# Side-chain preferences of a nanobody designed against a Herbaspirillum ASCH domain

The target is an ASCH domain-containing protein from Herbaspirillum, and the sequence used may represent a single domain of it. The binding site spans helices, strands and loops, and combines aromatic and aliphatic side chains with a few charged ones.

Target sequence: MSILVLNLKRIYFDSIRIGTKGEEYRLCTPYWQKRLAGRDYDAIEIRLGYPANHELEKIMLFAWHGYRRTKLTHPHFGPEEVEVYAIDLSERLS

Starting nanobody (VHH), 125 residues: QVQLVESGGGSVQAGGSLRLSCAASGTLSDGFTMGWFRQAPGKEREGVAALTSLSGYIYYADSVKGRFTVSLDNAKNTVYLQMNSLKPEDTALYYCAADDLESVFLLLQSLYDYWGQGTQVTVSA

Here is the predicted structure of the unmutated complex.
């Protein structure tokens, strides 16, 4: 069983939990390319920070549906774009 | 809990160099972010340079690109900022910051949970 584990800050974790955020982003780096490209995970585990195993309310499970490459901007940084992998979180399992 | 201790600040003439260090004590995760911010008198604090520990991403503010280099010594959990070709406008209180998670927007100061006390850099004309 292969699980992609993603640790998130509370604001992003909460947005995914309530359904307003349908993707999670990681920088386009060799590290993330190795973890994502050509991989077929059984599931994605979304964690609030680094929870203990018994803190089940801080853990969500999603089906793996791959990712796409895209660019993000932030108003504070002006027009500069950051290239990211957008990991699909459309199907929550638990 | 993480504590950050900056060192290496001081006074230098324009065109000179300084190297700042930031040692992190306590436990950081394997995938952390560390960066440098600065605040000049009468100005808001701004991002300077930052890196991610596992994915190896490095980002610089436009104002310091080509002059400053950020690097990480993983064995010592220490981040360095090499500042070359210093200008009077680089005069500021320099802060080290860390976050226990890797971030996408490395110079967004609101995403950092841990901050050092700051070290003064003064560049004379």
């Amino acid at each position: 069983m292969s699980i992609l584990v993603l640790n998130l800050k509370r604001i992003y974790f909460d947005s995914i939990r309530i359904g307003t955020k349908g993707e999670e982003y990681r920088l386009c780096t060799p590290y993330w390319q190795k973890r994502l490209a050509g991989r077929d995970y059984d599931a994605i585990e979304i964690r609030l920070g680094y929870p203990a195993n018994h803190e089940l309310e801080k853990i969500m499970l999603f089906a793996w549906h791959g990712y796409r490459r895209t660019k993000l901007t932030h108003p504070h940084f002006g027009p500069e774009e950051v290239e990211v992998y957008a990991i699909d979180l459309s199907e929550r399992l638990s | 809990q993480v504590q950050l201790v900056e060192s290496g600040g001081g006074s230098v003439q324009a065109g000179g160099s300084l190297r700042l260090s930031c040692a992190a004590s306590g436990t950081l995760s394997d995938g952390f972010t560390m960066g440098w911010f600065r605040q000049a008198p009468g100005k808001e604090r701004e991002g300077v340079a930052a890196l991610t520990s596992l994915s190896g991403y490095i980002y610089y503010a436009d104002s310091v690109k080509g002059r400053f280099t950020v690097s990480l010594d993983n064995a010592k959990n220490t981040v360095y900022l090499q500042m070359n070709s210093l200008k009077p406008e680089d005069t500021a209180l320099y802060y080290c910051a860390a976050d226990d998670l890797e971030s996408v927007f490395l110079l967004l100061q609101s995403l950092y949970d841990y901050w050092g006390q700051g070290t003064q850099v003064t560049v004379s004309a």

Numbering is sequential along each chain and follows no antibody scheme. All structures and binding effects described here are computed, and none has been measured.

In the starting model, CDR1 meets target Y50, while CDR2 lies against target L27, T29 and Y31. CDR3 covers most of the site, from target K9 and Y50 to the surface around H74 and F77. Each round mutates the baseline, the best design so far, and is judged against it.

## Round 1: E102L

The CDR3 mutation E102L leaves predicted stability about the same and is not kept. The glutamate only grazes target W32, and the leucine finds no lasting partner. Binder L101, S103 and L106 gain contacts with target G49, R26 and L27, respectively, without a net benefit.

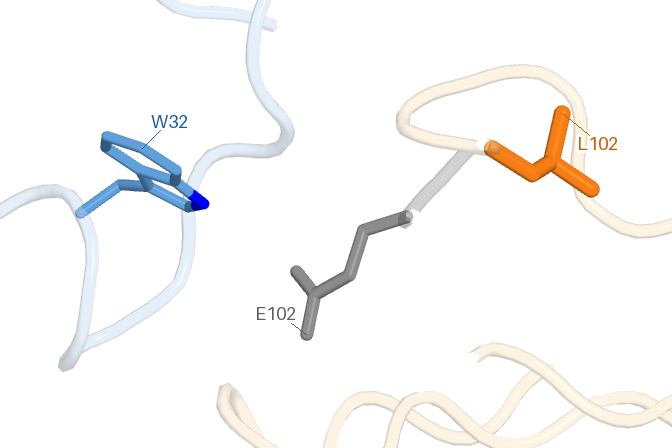
E102L beside target W32, with the old side chain in gray, the new one in orange and the target in blue. Throughout, dashed lines are the polar contacts of just the one model drawn; the text goes by what most predictions agree on, which may be fewer bonds.

## Round 2: S29Y

In CDR1, S29Y is predicted to be neutral, so serine stays. Tyrosine still rests against target Y50 but loses the hydrogen bond to it, and the larger ring brings no evident advantage.

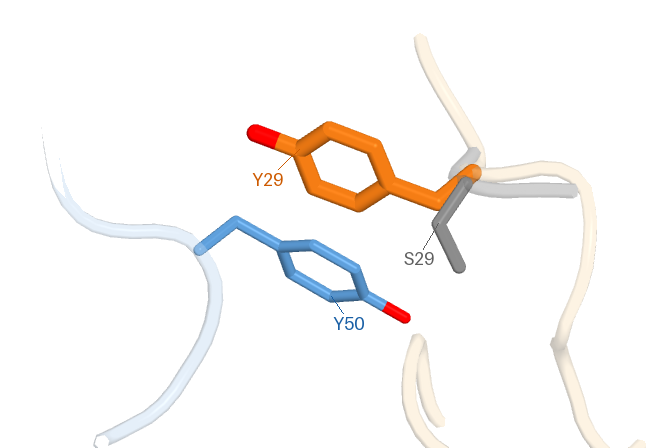
S29Y next to target Y50.

## Round 3: Y57F

Y57F, in CDR2, makes little predicted difference and is set aside. Both rings lie against target L27 and T29, which suggests that the tyrosine hydroxyl is dispensable.

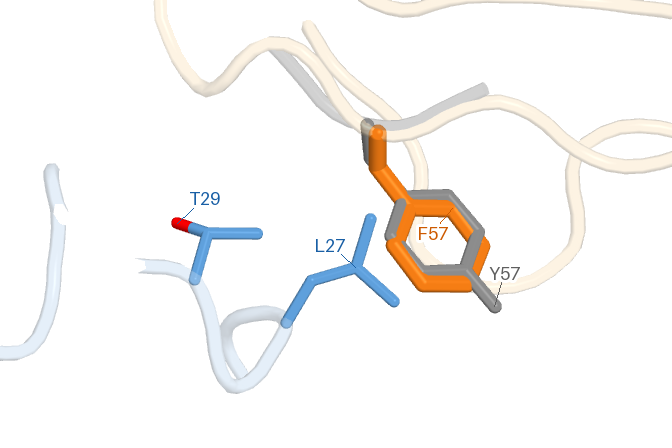
Y57F with target L27 and T29.

## Round 4: Y57S+Y59E+F105H

Y57S+Y59E+F105H is predicted to destabilize the complex greatly and is discarded. The variant cannot be placed reliably, so only the old contacts offer clues. Binder Y57 covers target L27 and T29, binder Y59 hydrogen-bonds to target E80, and binder F105 sits among target L72, T73, H74, F77 and V82. Lost hydrophobic contact and repulsion from E80 are both plausible, but the mutations' effects cannot be separated.

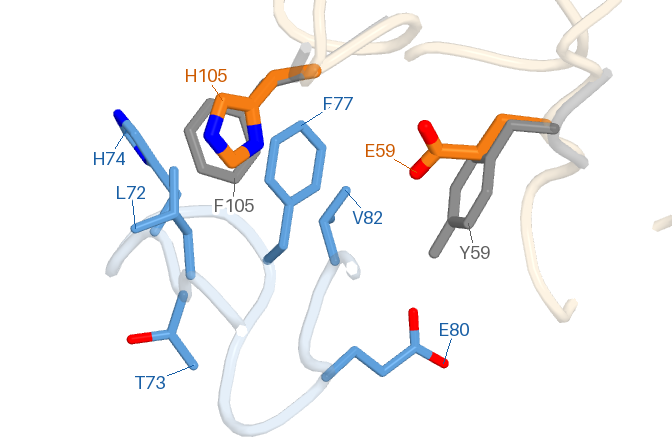
F105H and Y59E laid onto the earlier design's pose, with target L72, T73, H74, F77, E80 and V82.

## Round 5: S29A

Predicted stability is essentially unchanged by S29A, and the baseline stands. Alanine, like tyrosine, keeps contact with target Y50 without the hydrogen bond, so that bond appears to contribute little.

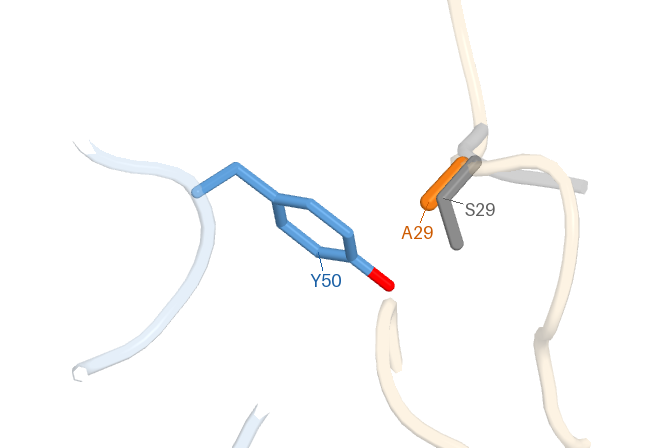
S29A next to target Y50.

## Round 6: L111E

L111E, in CDR3, is predicted to stabilize the complex and enters the baseline. Leucine leans on target K9, whereas glutamate hydrogen-bonds to target Y12. The new bond, perhaps helped by a negative charge near the lysine, may explain the gain, which comes even though binder V104 loses contact with target V84.

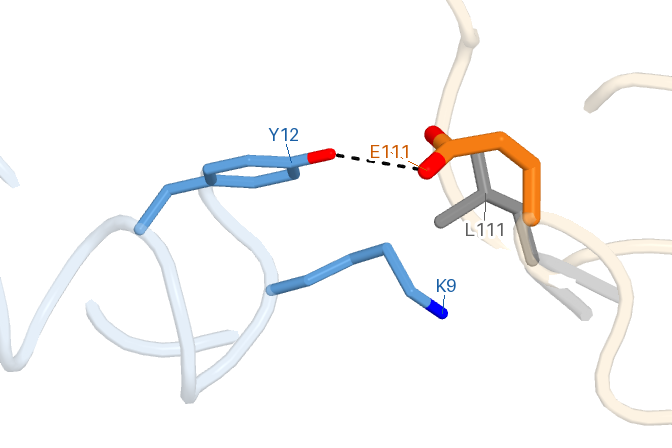
L111E with target K9 and Y12.

## Round 7: L101F

The CDR3 mutation L101F is predicted to stabilize the complex and is carried forward. Phenylalanine retains the leucine's contacts with target N7, L8, K9 and Y50 and also reaches G49. Glycine leaves the backbone accessible, and a broad, flat ring probably covers this surface more fully.

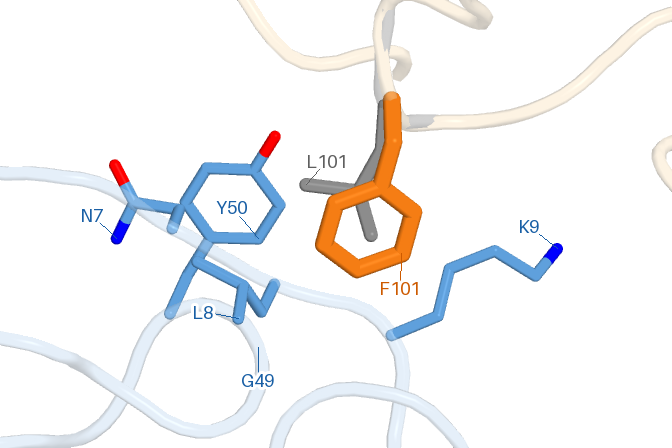
L101F among target N7, L8, K9, G49 and Y50.

## Round 8: L106E

A large destabilization is predicted for L106E in CDR3, so leucine is retained. The leucine only brushes target L27, and the glutamate lightly meets L27 and F77. Elsewhere, binder S55 trades contact with target Y31 for a hydrogen bond to W32, and binder Y59 no longer rests against target E80. The penalty may reflect the cost of stripping water from a charge near hydrophobic residues, together with these shifts in CDR2.

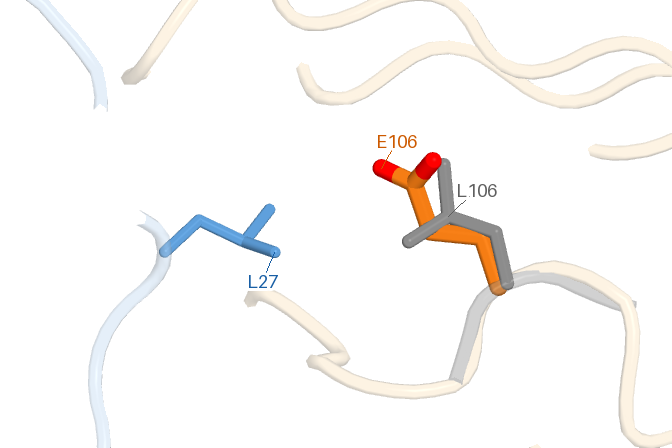
L106E near target L27.

## Round 9: S103L

S103L, also in CDR3, is predicted to stabilize the complex and joins the baseline. Serine makes marginal contact with target L27, and leucine makes similarly faint contact with K9 and L27. These contacts do not explain the improvement.

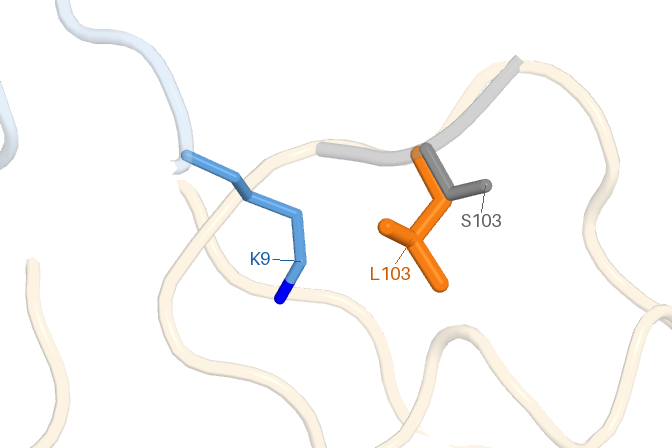
S103L near target K9.

## Round 10: L107F

L107F has no clear predicted effect and is not adopted. Either side chain at this CDR3 position lies against target F77. Binder D62 is no longer close to the like-charged target E80, while binder L108 loses contact with target H76, changes that may offset each other.

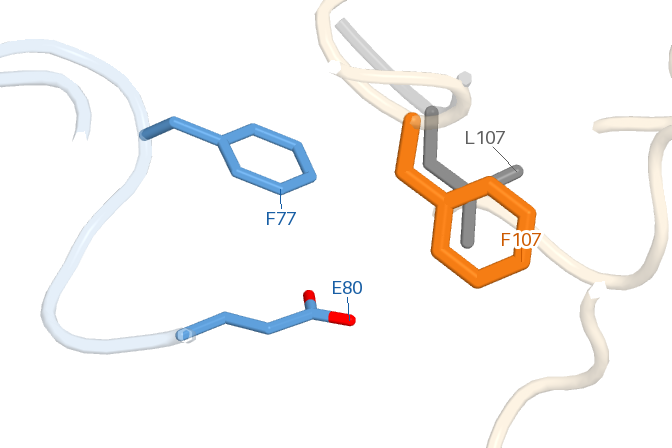
L107F with target F77 and E80.

## Round 11: D113E

With D113E in CDR3, the complex is predicted to be about as stable as before, and aspartate stays. The aspartate forms a salt bridge with target K9, whereas the longer glutamate has no persistent target contact. The bridge may be expendable because binder D99 also pairs with that lysine.

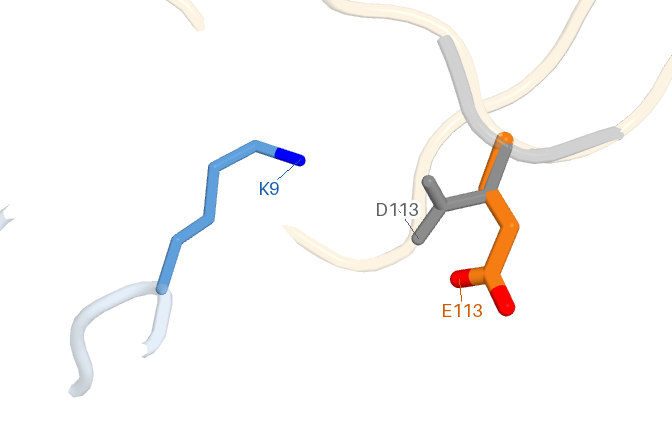
D113E near target K9.

## Round 12: L54I+F101L+V104D

Together, L54I+F101L+V104D are predicted to destabilize the complex severely, and none is kept. No dependable binding geometry emerges. In the baseline, binder L54 meets target Y31, binder F101 covers the patch around target G49, and binder V104 meets target Y25. F101L reverses an earlier gain and V104D puts a charge where a nonpolar group met a ring, but each mutation's share of the loss is unknown.

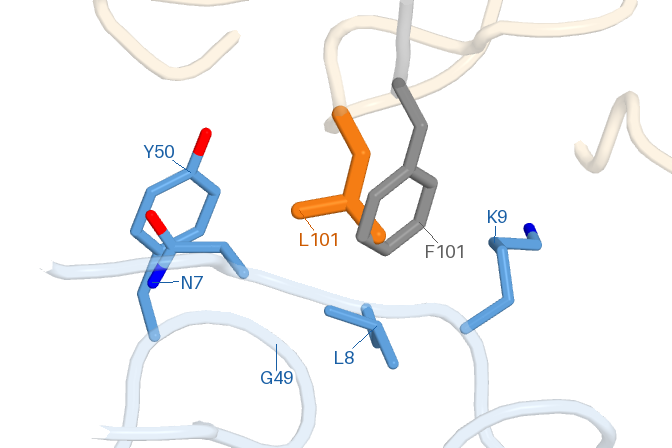
F101L with target N7, L8, K9, G49 and Y50.

## Round 13: D30R+S55D+V104I

D30R+S55D+V104I is predicted to stabilize the complex and becomes the baseline. In CDR1, arginine skims target Y31, where aspartate had no regular partner. In CDR2, D55 keeps the serine's contacts with target T29 and Y31 and adds hydrogen bonds to T29 and the Y31 backbone, as suits a carboxylate near the start of a helix.

In CDR3, valine meets only target Y25, while the larger isoleucine also reaches R26, L27, V82 and V84. Binder E102 additionally gains contact with target L27 and a hydrogen bond to W32. Both fuller packing and new polar bonds could contribute, and no single mutation can be credited.

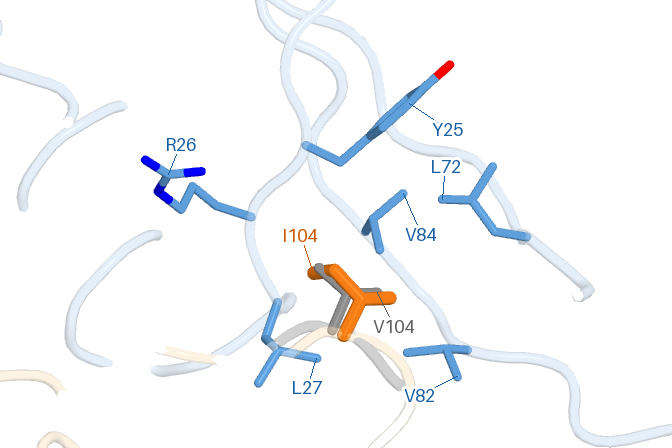
V104I among target Y25, R26, L27, L72, V82 and V84.

## Round 14: R30N

R30N is predicted to leave stability much as it is, so arginine remains. Asparagine gives up the glancing contact with target Y31, suggesting that the preceding gain does not require arginine itself.

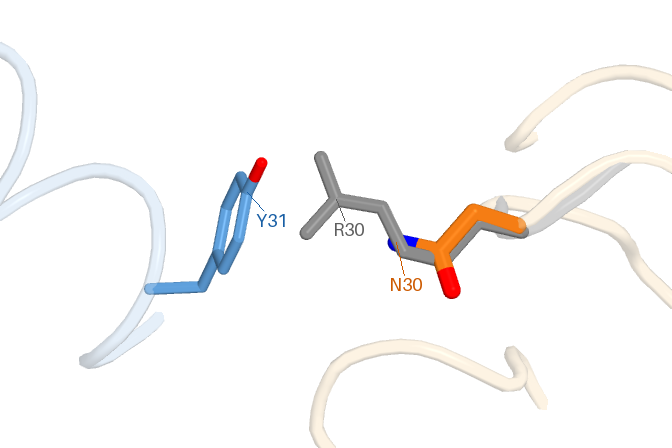
R30N near target Y31.

## Round 15: L107Y

L107Y is predicted to destabilize the complex and is dropped. Leucine sits against target F77, but tyrosine only grazes H74 and F77, and binder F105 also loses its contact with F77. Since phenylalanine is tolerated here on an earlier baseline, the hydroxyl is a likelier cause than the ring.

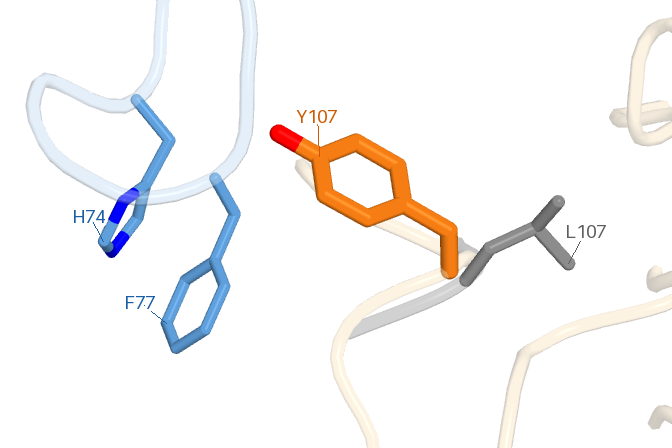
L107Y with target H74 and F77.

## Round 16: F101M+L103V+F105Q

The prediction for F101M+L103V+F105Q is a large destabilization, leaving the baseline unchanged. The variant has no trustworthy bound model. It removes the rings that cover the target patches around Y50 and F77, and shortens binder L103 near target K9 and L27. Lost aromatic packing is a reasonable explanation, although the mutations are not tested separately.

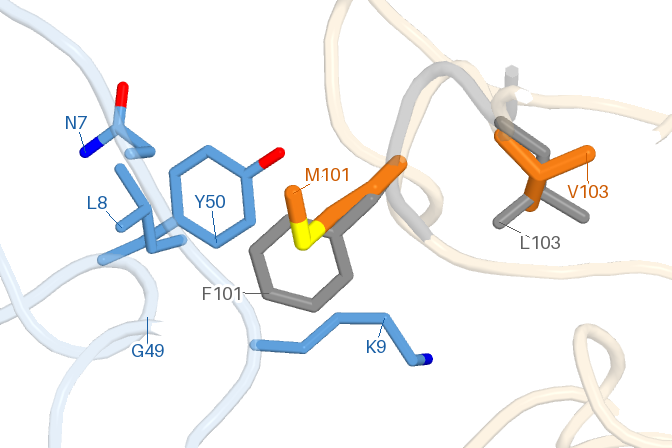
F101M and L103V laid onto the earlier design's pose, with target N7, L8, K9, G49 and Y50.

## Round 17: E111I

Little predicted change follows from E111I, and glutamate is kept. Both residues form a backbone hydrogen bond to target K9. Isoleucine loses the bond to target Y12 but lies against K9, which may compensate. A negative charge is therefore apparently unnecessary, and the contacts do not clearly explain why isoleucine matches glutamate when leucine earlier falls short.

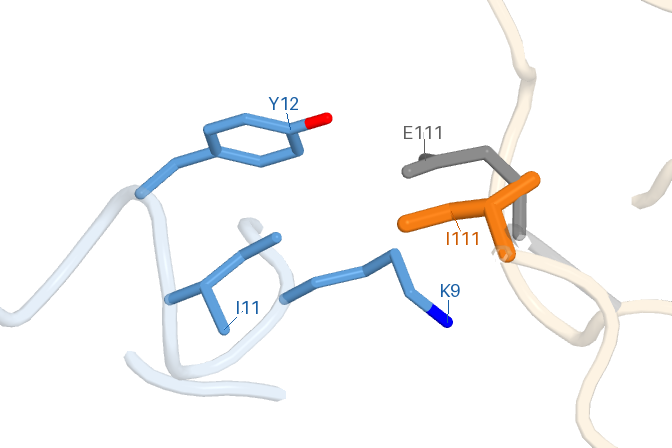
E111I with target K9, I11 and Y12.

## Round 18: F105K

F105K is predicted to destabilize the complex strongly and is rejected. Phenylalanine nestles among target L72, T73, H74, F77 and V82, whereas the lysine variant yields no reliable arrangement. This single mutation isolates position 105, where a flexible, charged chain probably cannot replace a ring in largely nonpolar surroundings.

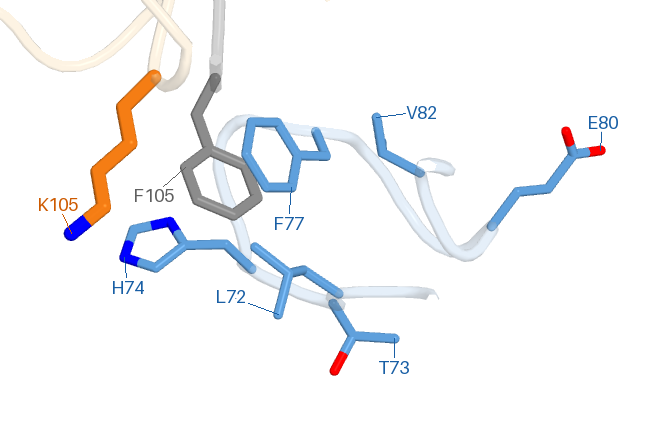
F105K with target L72, T73, H74, F77, E80 and V82.

## The resulting design and what the predictions favor

The best design carries D30R+S55D+L101F+S103L+V104I+L111E. Its complex is predicted to be far more stable than the starting one, and its interface is modelled with confidence.

Final sequence: QVQLVESGGGSVQAGGSLRLSCAASGTLSRGFTMGWFRQAPGKEREGVAALTSLDGYIYYADSVKGRFTVSLDNAKNTVYLQMNSLKPEDTALYYCAADDFELIFLLLQSEYDYWGQGTQVTVSA

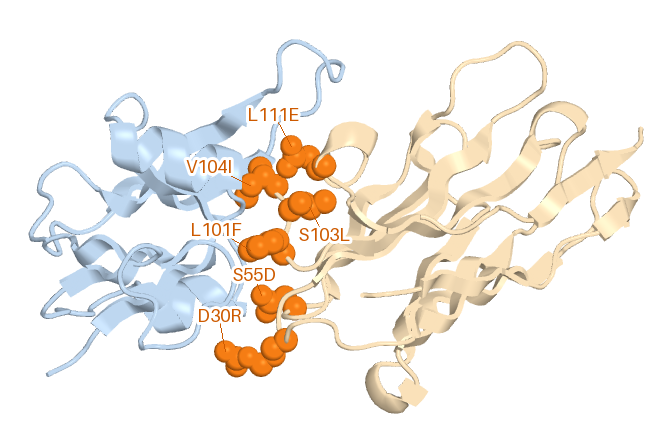
The whole final complex, with the target in pale blue, the binder in pale orange and side chains that differ from the start as orange spheres.

The predictions favor an interface carried by hydrophobic CDR3 side chains. Phenylalanine suits binder position 101, against target N7 to K9, G49 and Y50, and position 105, against the surface around target H74 and F77. Leucine is preferred to serine at binder position 103 for reasons that remain unclear. Binder I104, near target Y25, and binder D55, bonded to target T29 and Y31, are favored as part of a combination.

Other binder positions are more permissive. Position 29 accepts serine, alanine or tyrosine, 57 accepts tyrosine or phenylalanine, and 107 accepts leucine or phenylalanine. Glutamate and isoleucine serve about equally at 111, and the salt bridge from 113 appears optional.

The clearest changes to avoid are lysine at 105, glutamate at 106 and tyrosine at 107. Combinations that strip away the interface's aromatic rings, including one that places aspartate at 104, also fare poorly. Overall, the predictions favor keeping binder positions 103 to 107 nonpolar and placing acidic side chains where the target offers a hydrogen-bond donor or a positive charge.